Mutating a nanobody against a Eubacteriales copper chaperone

The target is a copper chaperone from Eubacteriales.

Target sequence: MKEIIMELEDLSCPVCAQKVNDALKNVAGVENVDVSFNTGRAKVKFDPDRQSQDEIKKLVEKLGYGVKSIK

Starting nanobody, numbered sequentially along the chain: QVQLQESGGGLVQAGGSLRLSCAASGSDLSFHTMGWYRQAPGKEREFVAGIDWIGNTDYADSVKGRFTISRDNAKNTVYLQMNSLKPEDTAVYYCAVAKYLLLRIGELRDEDYAYWGQGTQVTVSS

Predicted structure:
């Protein structure tokens, strides 16, 4: 399993954070998600054999949120 | 709750064409893998075609070169263009959507489909 923290731009409300969280939880190969609008961070644990960090980033960007960095 | 509505089936002569549509409601399916399956009387349901969220496709060998799957995410709809139809293509055609987002076409399994349409009958006469 691989774990990443994405720092998101413009995550400004609890409803927005919940929508991102719900989408990420339904991604193939994702085990855990924690999205916080207070910190603007999304923590994602996923299986690197089934999913990639780059595709997760593309999903978040298509939902309308910039990805400032990934740790 | 996702709901799928197939349309475009009917009776057609061999060599003819039909275009099936599957309109989805209840959720945006842009990030889902979607597929078409068919079931002829007395046979098991079989895979026909699938398309993933980035547009990669897969086809059953029996339909390659004759059928084309496509999607229009703005309309939340997947299509199956069926050309050069044969009597053995006669079946009820089902649209299906995988539960998980970002599922690659090569990882798609029968148990991954969570939502199925009611089916549309295609009958190809000789």
């Amino acid at each position: 399993m691989k774990e990443i923290i994405m720092e998101l731009e413009d995550l400004s409300c609890p409803v927005c954070a919940q929508k991102v969280n719900d989408a990420l939880k339904n991604v193939a190969g994702v085990e855990n998600v924690d999205v916080s609008f207070n910190t603007g961070r999304a923590k994602v644990k996923f299986d690197p054999d089934r999913q990639s960090q780059d595709e997760i980033k593309k999903l978040v960007e298509k939902l309308g949120y910039g990805v400032k960095s990934i740790k | 709750q996702v709901q799928l509505q197939e349309s475009g089936g009917g009776l057609v002569q061999a060599g003819g064409s039909l275009r099936l549509s599957c309109a989805a409601s209840g959720s945006d399916l842009s990030f889902h893998t979607m597929g078409w399956y068919r079931q002829a009387p007395g046979k098991e349901r079989e895979f026909v075609a699938g398309i993933d969220w980035i547009g990669n496709t897969d086809y059953a060998d029996s339909v390659k070169g004759r059928f084309t799957i496509s999607r229009d995410n703005a309309k939340n709809t997947v299509y199956l263009q069926m050309n050069s139809l044969k009597p053995e293509d006669t079946a009820v055609y089902y649209c299906a959507v995988a539960k998980y987002l970002l599922l690659r076409i090569g990882e798609l399994r029968d148990e991954d489909y969570a939502y199925w349409g009611q089916g549309t009958q295609v009958t190809v006469s000789s």

Every structure and binding outcome here comes from computation rather than experiment.

1. Y100E + L102G changes two residues in the binder's CDR3 loop. Tyr100 rests on target Ala28, while Leu102 lies against target Val27, Gln51, Glu55 and Leu59. The pair comes out behind the starting design in the prediction, so the start remains the incumbent. No reliable bound arrangement emerges. Losing the leucine side chain is a plausible cause, but this step alone cannot separate the two mutations.

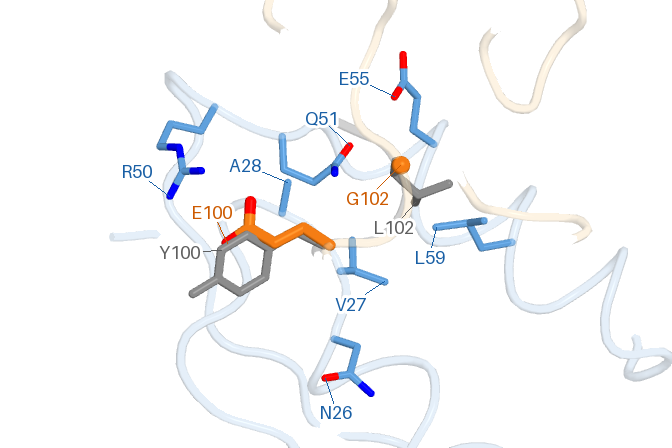
Y100E + L102G near target Val27, Ala28, Arg50 and Leu59, with old side chains in gray, new ones in orange and target residues in blue. Throughout, dashed lines are the polar contacts of just the one model drawn; only those that persist from model to model count as bonds in the text.

2. L102Y + L103I replaces the same Leu102 and its CDR3 neighbor Leu103, which contacts target Ala28. The change is predicted to be harmful and is dropped. The model cannot place this binder with confidence. Tyrosine may be too bulky or polar at 102, or the branching of isoleucine next to the backbone may suit 103 poorly.

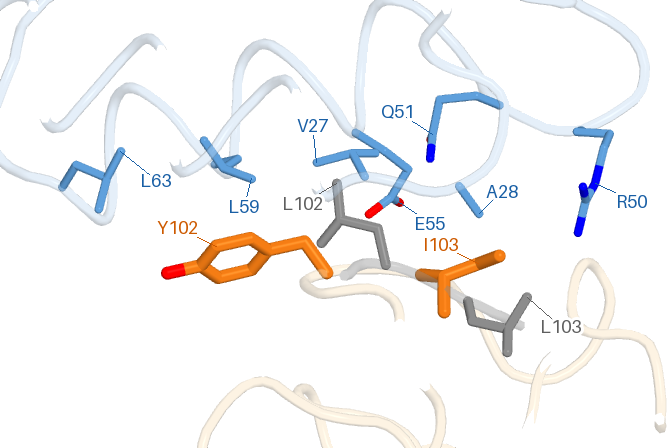
L102Y + L103I with target Val27, Ala28, Gln51, Glu55 and Leu59.

3. L101E puts an acid in place of a CDR3 leucine that touches target Ala23, Asn26 and Val27 and forms main-chain hydrogen bonds with the backbone of target Asn26 and Ala28. In the prediction it comes out behind, and Leu101 stays. There is no dependable complex to inspect, but burying a carboxylate against this largely nonpolar patch would probably cost hydration with little in return.

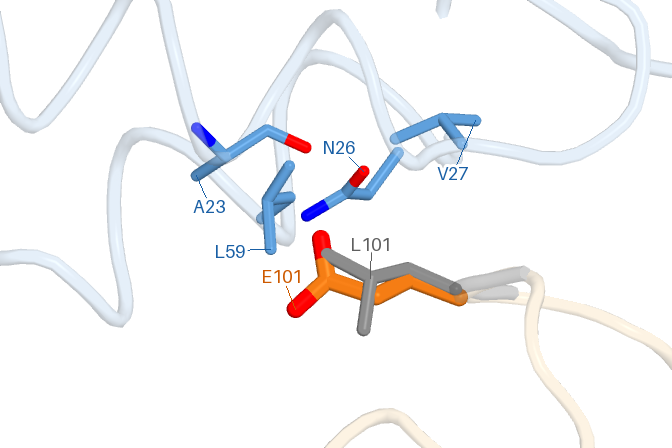
L101E beside target Ala23, Asn26, Val27 and Leu59.

4. R104H alters a CDR3 arginine that has no consistent contact with the target. The mutation is predicted to be harmless but brings no gain, so the incumbent keeps Arg104. His104 forms a hydrogen bond to target Glu55. That bond may do little more than replace the ones both side chains would make with water.

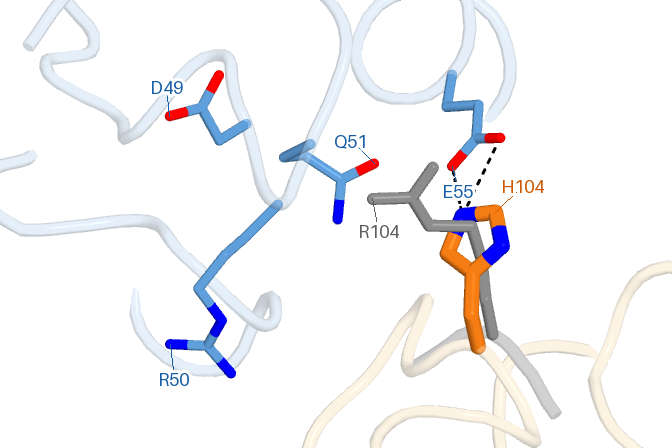
R104H with target Asp49, Arg50, Gln51 and Glu55.

5. I54N swaps a CDR2 isoleucine, which makes no lasting target contact, for a polar amide. It comes out ahead in the prediction and becomes the incumbent. Asn54 only grazes target Glu55, while binder Arg104 and Glu107 now settle against target Arg50. The gain may come from removing a hydrophobic group near a charged surface, or from a small shift in how the binder sits.

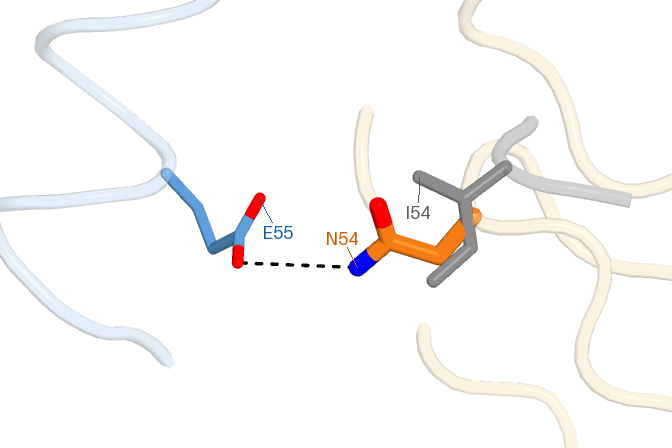
I54N next to target Glu55.

6. Y113N replaces a CDR3 tyrosine that has no persistent contact with the target. This is predicted to be helpful, and Asn113 is carried forward alongside Asn54. The asparagine makes no stable contact either, so the interface does not explain the result.

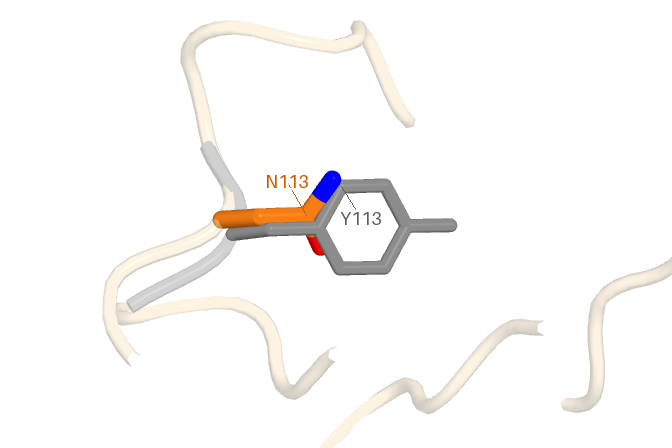
Y113N, with no target residue close enough to be drawn.

7. F31D + K99T acts on two loops. Phe31 in CDR1 lies on target Leu59 and Lys62, both in a helix, and Lys99 in CDR3 just brushes target Asn26. The prediction puts the pair far behind the incumbent, and it is discarded. No convincing binding mode is found. Trading an aromatic ring for a short acid beside a leucine seems the likelier cause, although neither mutation is tested alone.

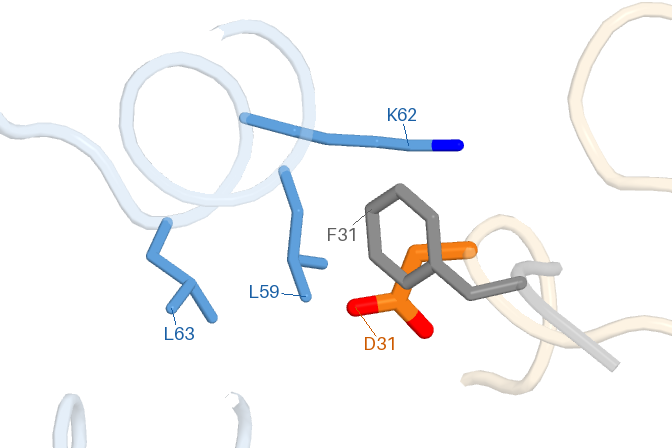
F31D against target Leu59, Lys62 and Leu63.

8. Y100E is now made by itself, replacing the tyrosine that rests on target Ala28. The variant comes out ahead in the prediction and takes over as the incumbent. Glu100 keeps the Ala28 contact and adds a salt bridge to target Arg50, which may contribute to the gain. This points to L102G as the source of the loss in step 1, though the binder has changed since then.

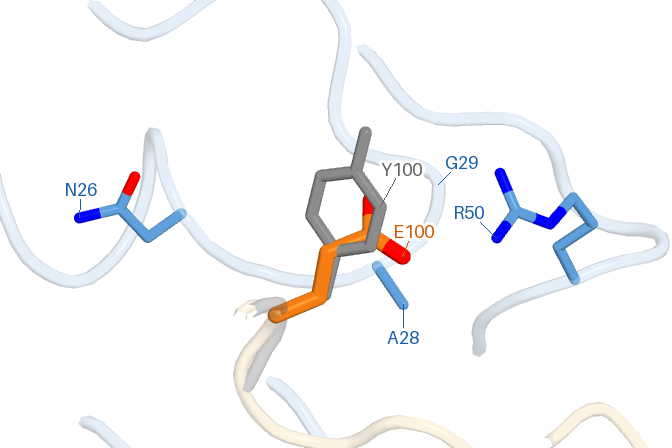
Y100E with target Asn26, Ala28, Gly29 and Arg50.

9. N54G removes the side chain of Asn54, which in the current incumbent hydrogen-bonds to target Glu55. The two designs come out about level in the prediction, and Asn54 is retained. Gly54 has no regular target contact. The hydrogen bond therefore seems dispensable, and step 5 may owe more to losing isoleucine than to gaining asparagine.

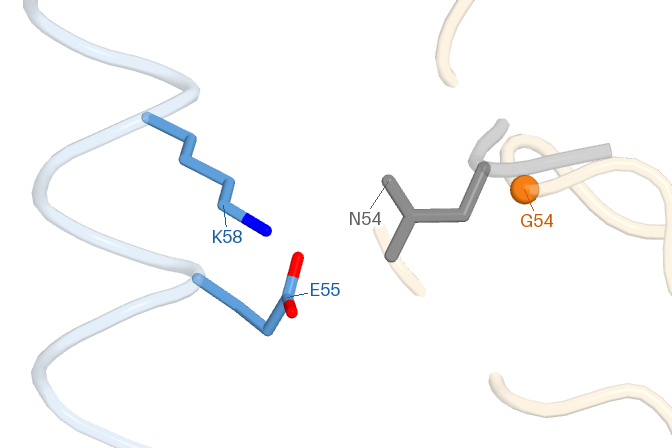
N54G near target Glu55 and Lys58.

10. L102G, on its own, replaces a leucine that sits against target Val27, Glu55 and Leu59 and makes a backbone hydrogen bond to target Gln51. It is predicted to be very harmful and is not kept. Gly102 only skims target Ala28 and Gln51. Binder Asn54 loses its hydrogen bond to target Glu55, and binder Arg104 loses one to the backbone of target Asp49. New contacts from binder Trp53 to target Leu59, and a salt bridge from Arg104 to Glu55, do not compensate. The leucine probably anchors CDR3 between the target's loops and helix, where glycine leaves a gap and a looser backbone.

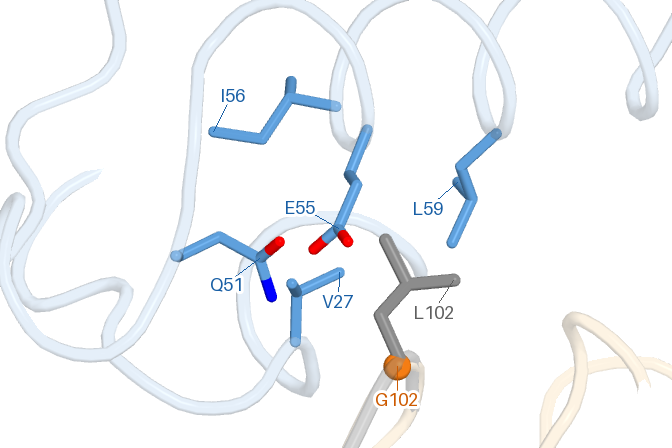
L102G among target Val27, Gln51, Glu55, Ile56 and Leu59.

11. L103Y puts an aromatic ring where Leu103 meets target Ala28. This variant comes out far behind in the prediction, leaving the incumbent in place. Tyr103 makes only glancing contact with target Ala28 and Arg50, and binder Glu107 loses the salt bridge it now has with Arg50. The larger ring may fit poorly here and disturb the neighboring charge pair.

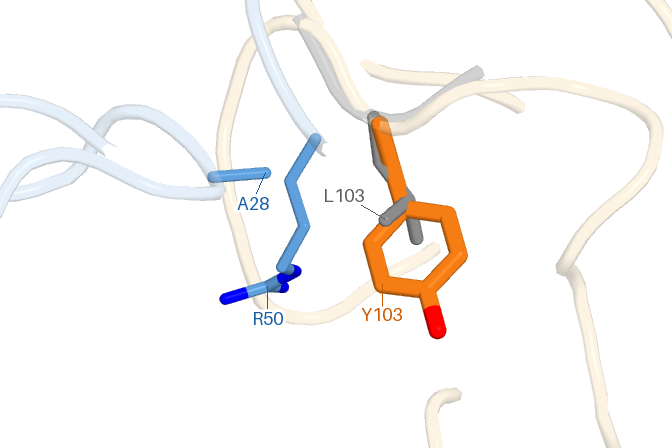
L103Y beside target Ala28 and Arg50.

12. E100R reverses the charge of Glu100, which touches target Ala28 and pairs with target Arg50. The reversal is predicted to be harmless, with no advantage, so Glu100 stays. Arg100 keeps the Ala28 contact and hydrogen-bonds to the backbone of target Lys25, while binder Lys99 gains a backbone hydrogen bond to target Asn26. The salt bridge thus appears replaceable, since a long polar side chain of either charge can find a partner here.

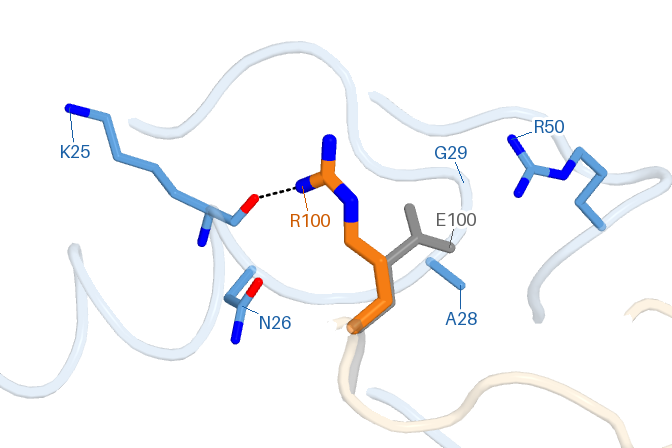
E100R with target Lys25, Asn26, Ala28 and Arg50.

13. L101F + E107D changes two CDR3 residues: Leu101, which lies on target Ala23, Asn26 and Val27, and Glu107, which forms a salt bridge with target Arg50. Together they are predicted to be helpful, and both enter the incumbent. Phe101 preserves the leucine's contacts and backbone hydrogen bonds and also reaches target Leu59. The shorter Asp107 hardly meets Arg50. Added hydrophobic contact may outweigh the lost salt bridge, but neither mutation can be credited separately.

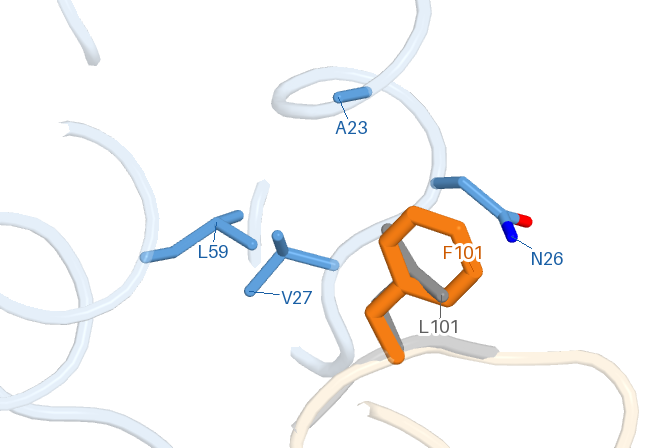
L101F with target Ala23, Asn26, Val27 and Leu59.

14. F101I + L103T + R104K falls entirely within CDR3. Phe101 contacts target Ala23, Asn26, Val27 and Leu59, Leu103 rests on target Ala28, and Arg104 leans on target Arg50 while hydrogen-bonding to the backbone of target Asp49. The triple comes out ahead in the prediction and is the new incumbent. Ile101 gives up Ala23 but keeps the other contacts and the backbone hydrogen bonds. Thr103 touches Ala28 only lightly, Lys104 reproduces the arginine's interactions, and binder Asn54 gains a hydrogen bond to target Lys58. Smaller side chains may let the loop seat better, though the share of each mutation is unknown.

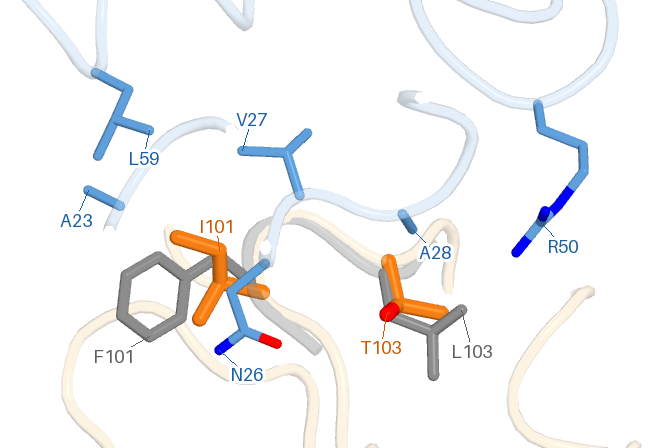
F101I + L103T near target Asn26, Val27, Ala28, Arg50 and Leu59.

15. N54S + I101L + D107Y spans CDR2 and CDR3. Asn54 hydrogen-bonds to target Glu55 and Lys58, Ile101 lies against target Asn26, Val27 and Leu59, and Asp107 grazes target Arg50. The combination is predicted to be harmful, and the incumbent stands. Ser54 loses both hydrogen bonds, Leu101 regains target Ala23 but no longer reaches Leu59, and Tyr107 rests on Arg50. Losing the Leu59 contact is a plausible cause that agrees with steps 13 and 14, but the other two mutations may also contribute.

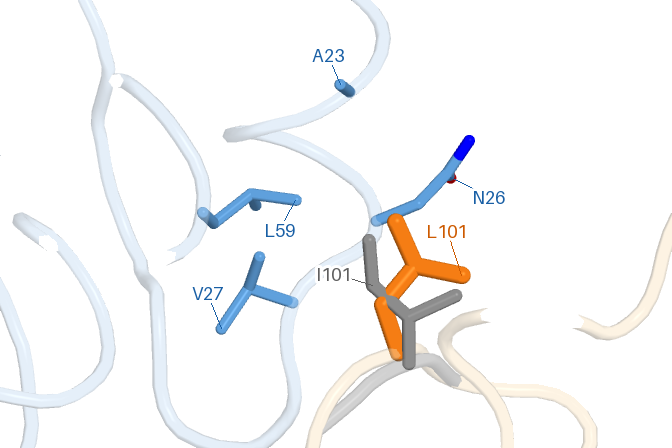
I101L beside target Ala23, Asn26, Val27 and Leu59.

16. E100D + L102F shortens the acid that contacts target Ala28 and Arg50 and enlarges the residue lying against target Val27, Glu55 and Leu59. In the prediction the pair comes out far behind, and neither mutation is kept. The model gives no trustworthy placement of the binder. A ring at 102 may be too large, as suspected in step 2, and aspartate may be too short to reach Arg50.

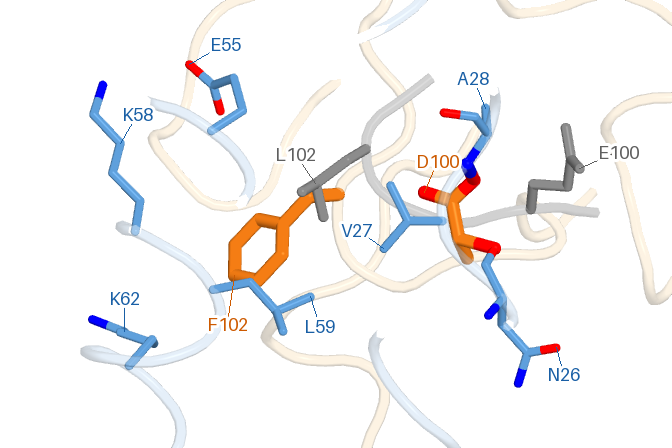
E100D + L102F with target Asn26, Val27, Ala28, Glu55 and Leu59.

The best design overall is the incumbent from step 14, which carries I54N + Y100E + L101I + L103T + R104K + E107D + Y113N. It comes out far ahead of the starting nanobody in the prediction, and its interface is modelled with confidence.

Final sequence: QVQLQESGGGLVQAGGSLRLSCAASGSDLSFHTMGWYRQAPGKEREFVAGIDWNGNTDYADSVKGRFTISRDNAKNTVYLQMNSLKPEDTAVYYCAVAKEILTKIGDLRDEDNAYWGQGTQVTVSS

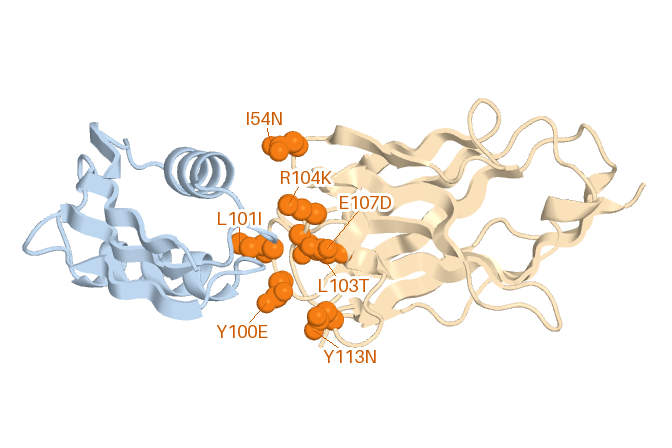
The whole final complex, with the target in pale blue, the binder in pale orange and the side chains that differ from the start as orange spheres.

The predictions favor a binder that covers target Val27 and Leu59 with hydrophobic side chains. Leucine at binder position 102 has the clearest support. Position 101 pairs its backbone with target Asn26 and Ala28 and appears to need a nonpolar side chain, with isoleucine or phenylalanine reaching Leu59 in the better designs. Binder Phe31 covers target Leu59, Lys62 and Leu63, and binder Trp53 lies on target Glu55, Lys58 and Leu59, although Phe31 is mutated only in a pair and Trp53 is never varied.

Around this core, the predictions allow more choice in the binder: glutamate or arginine at 100, asparagine or glycine at 54, and arginine, histidine or lysine at 104. An extra hydrogen bond at these edges does not by itself ensure better predicted binding. The predictions disfavor glycine at 102, glutamate at 101 and tyrosine at 103, and, on the weaker evidence of combined mutations, an aromatic ring at 102 or an acid at 31.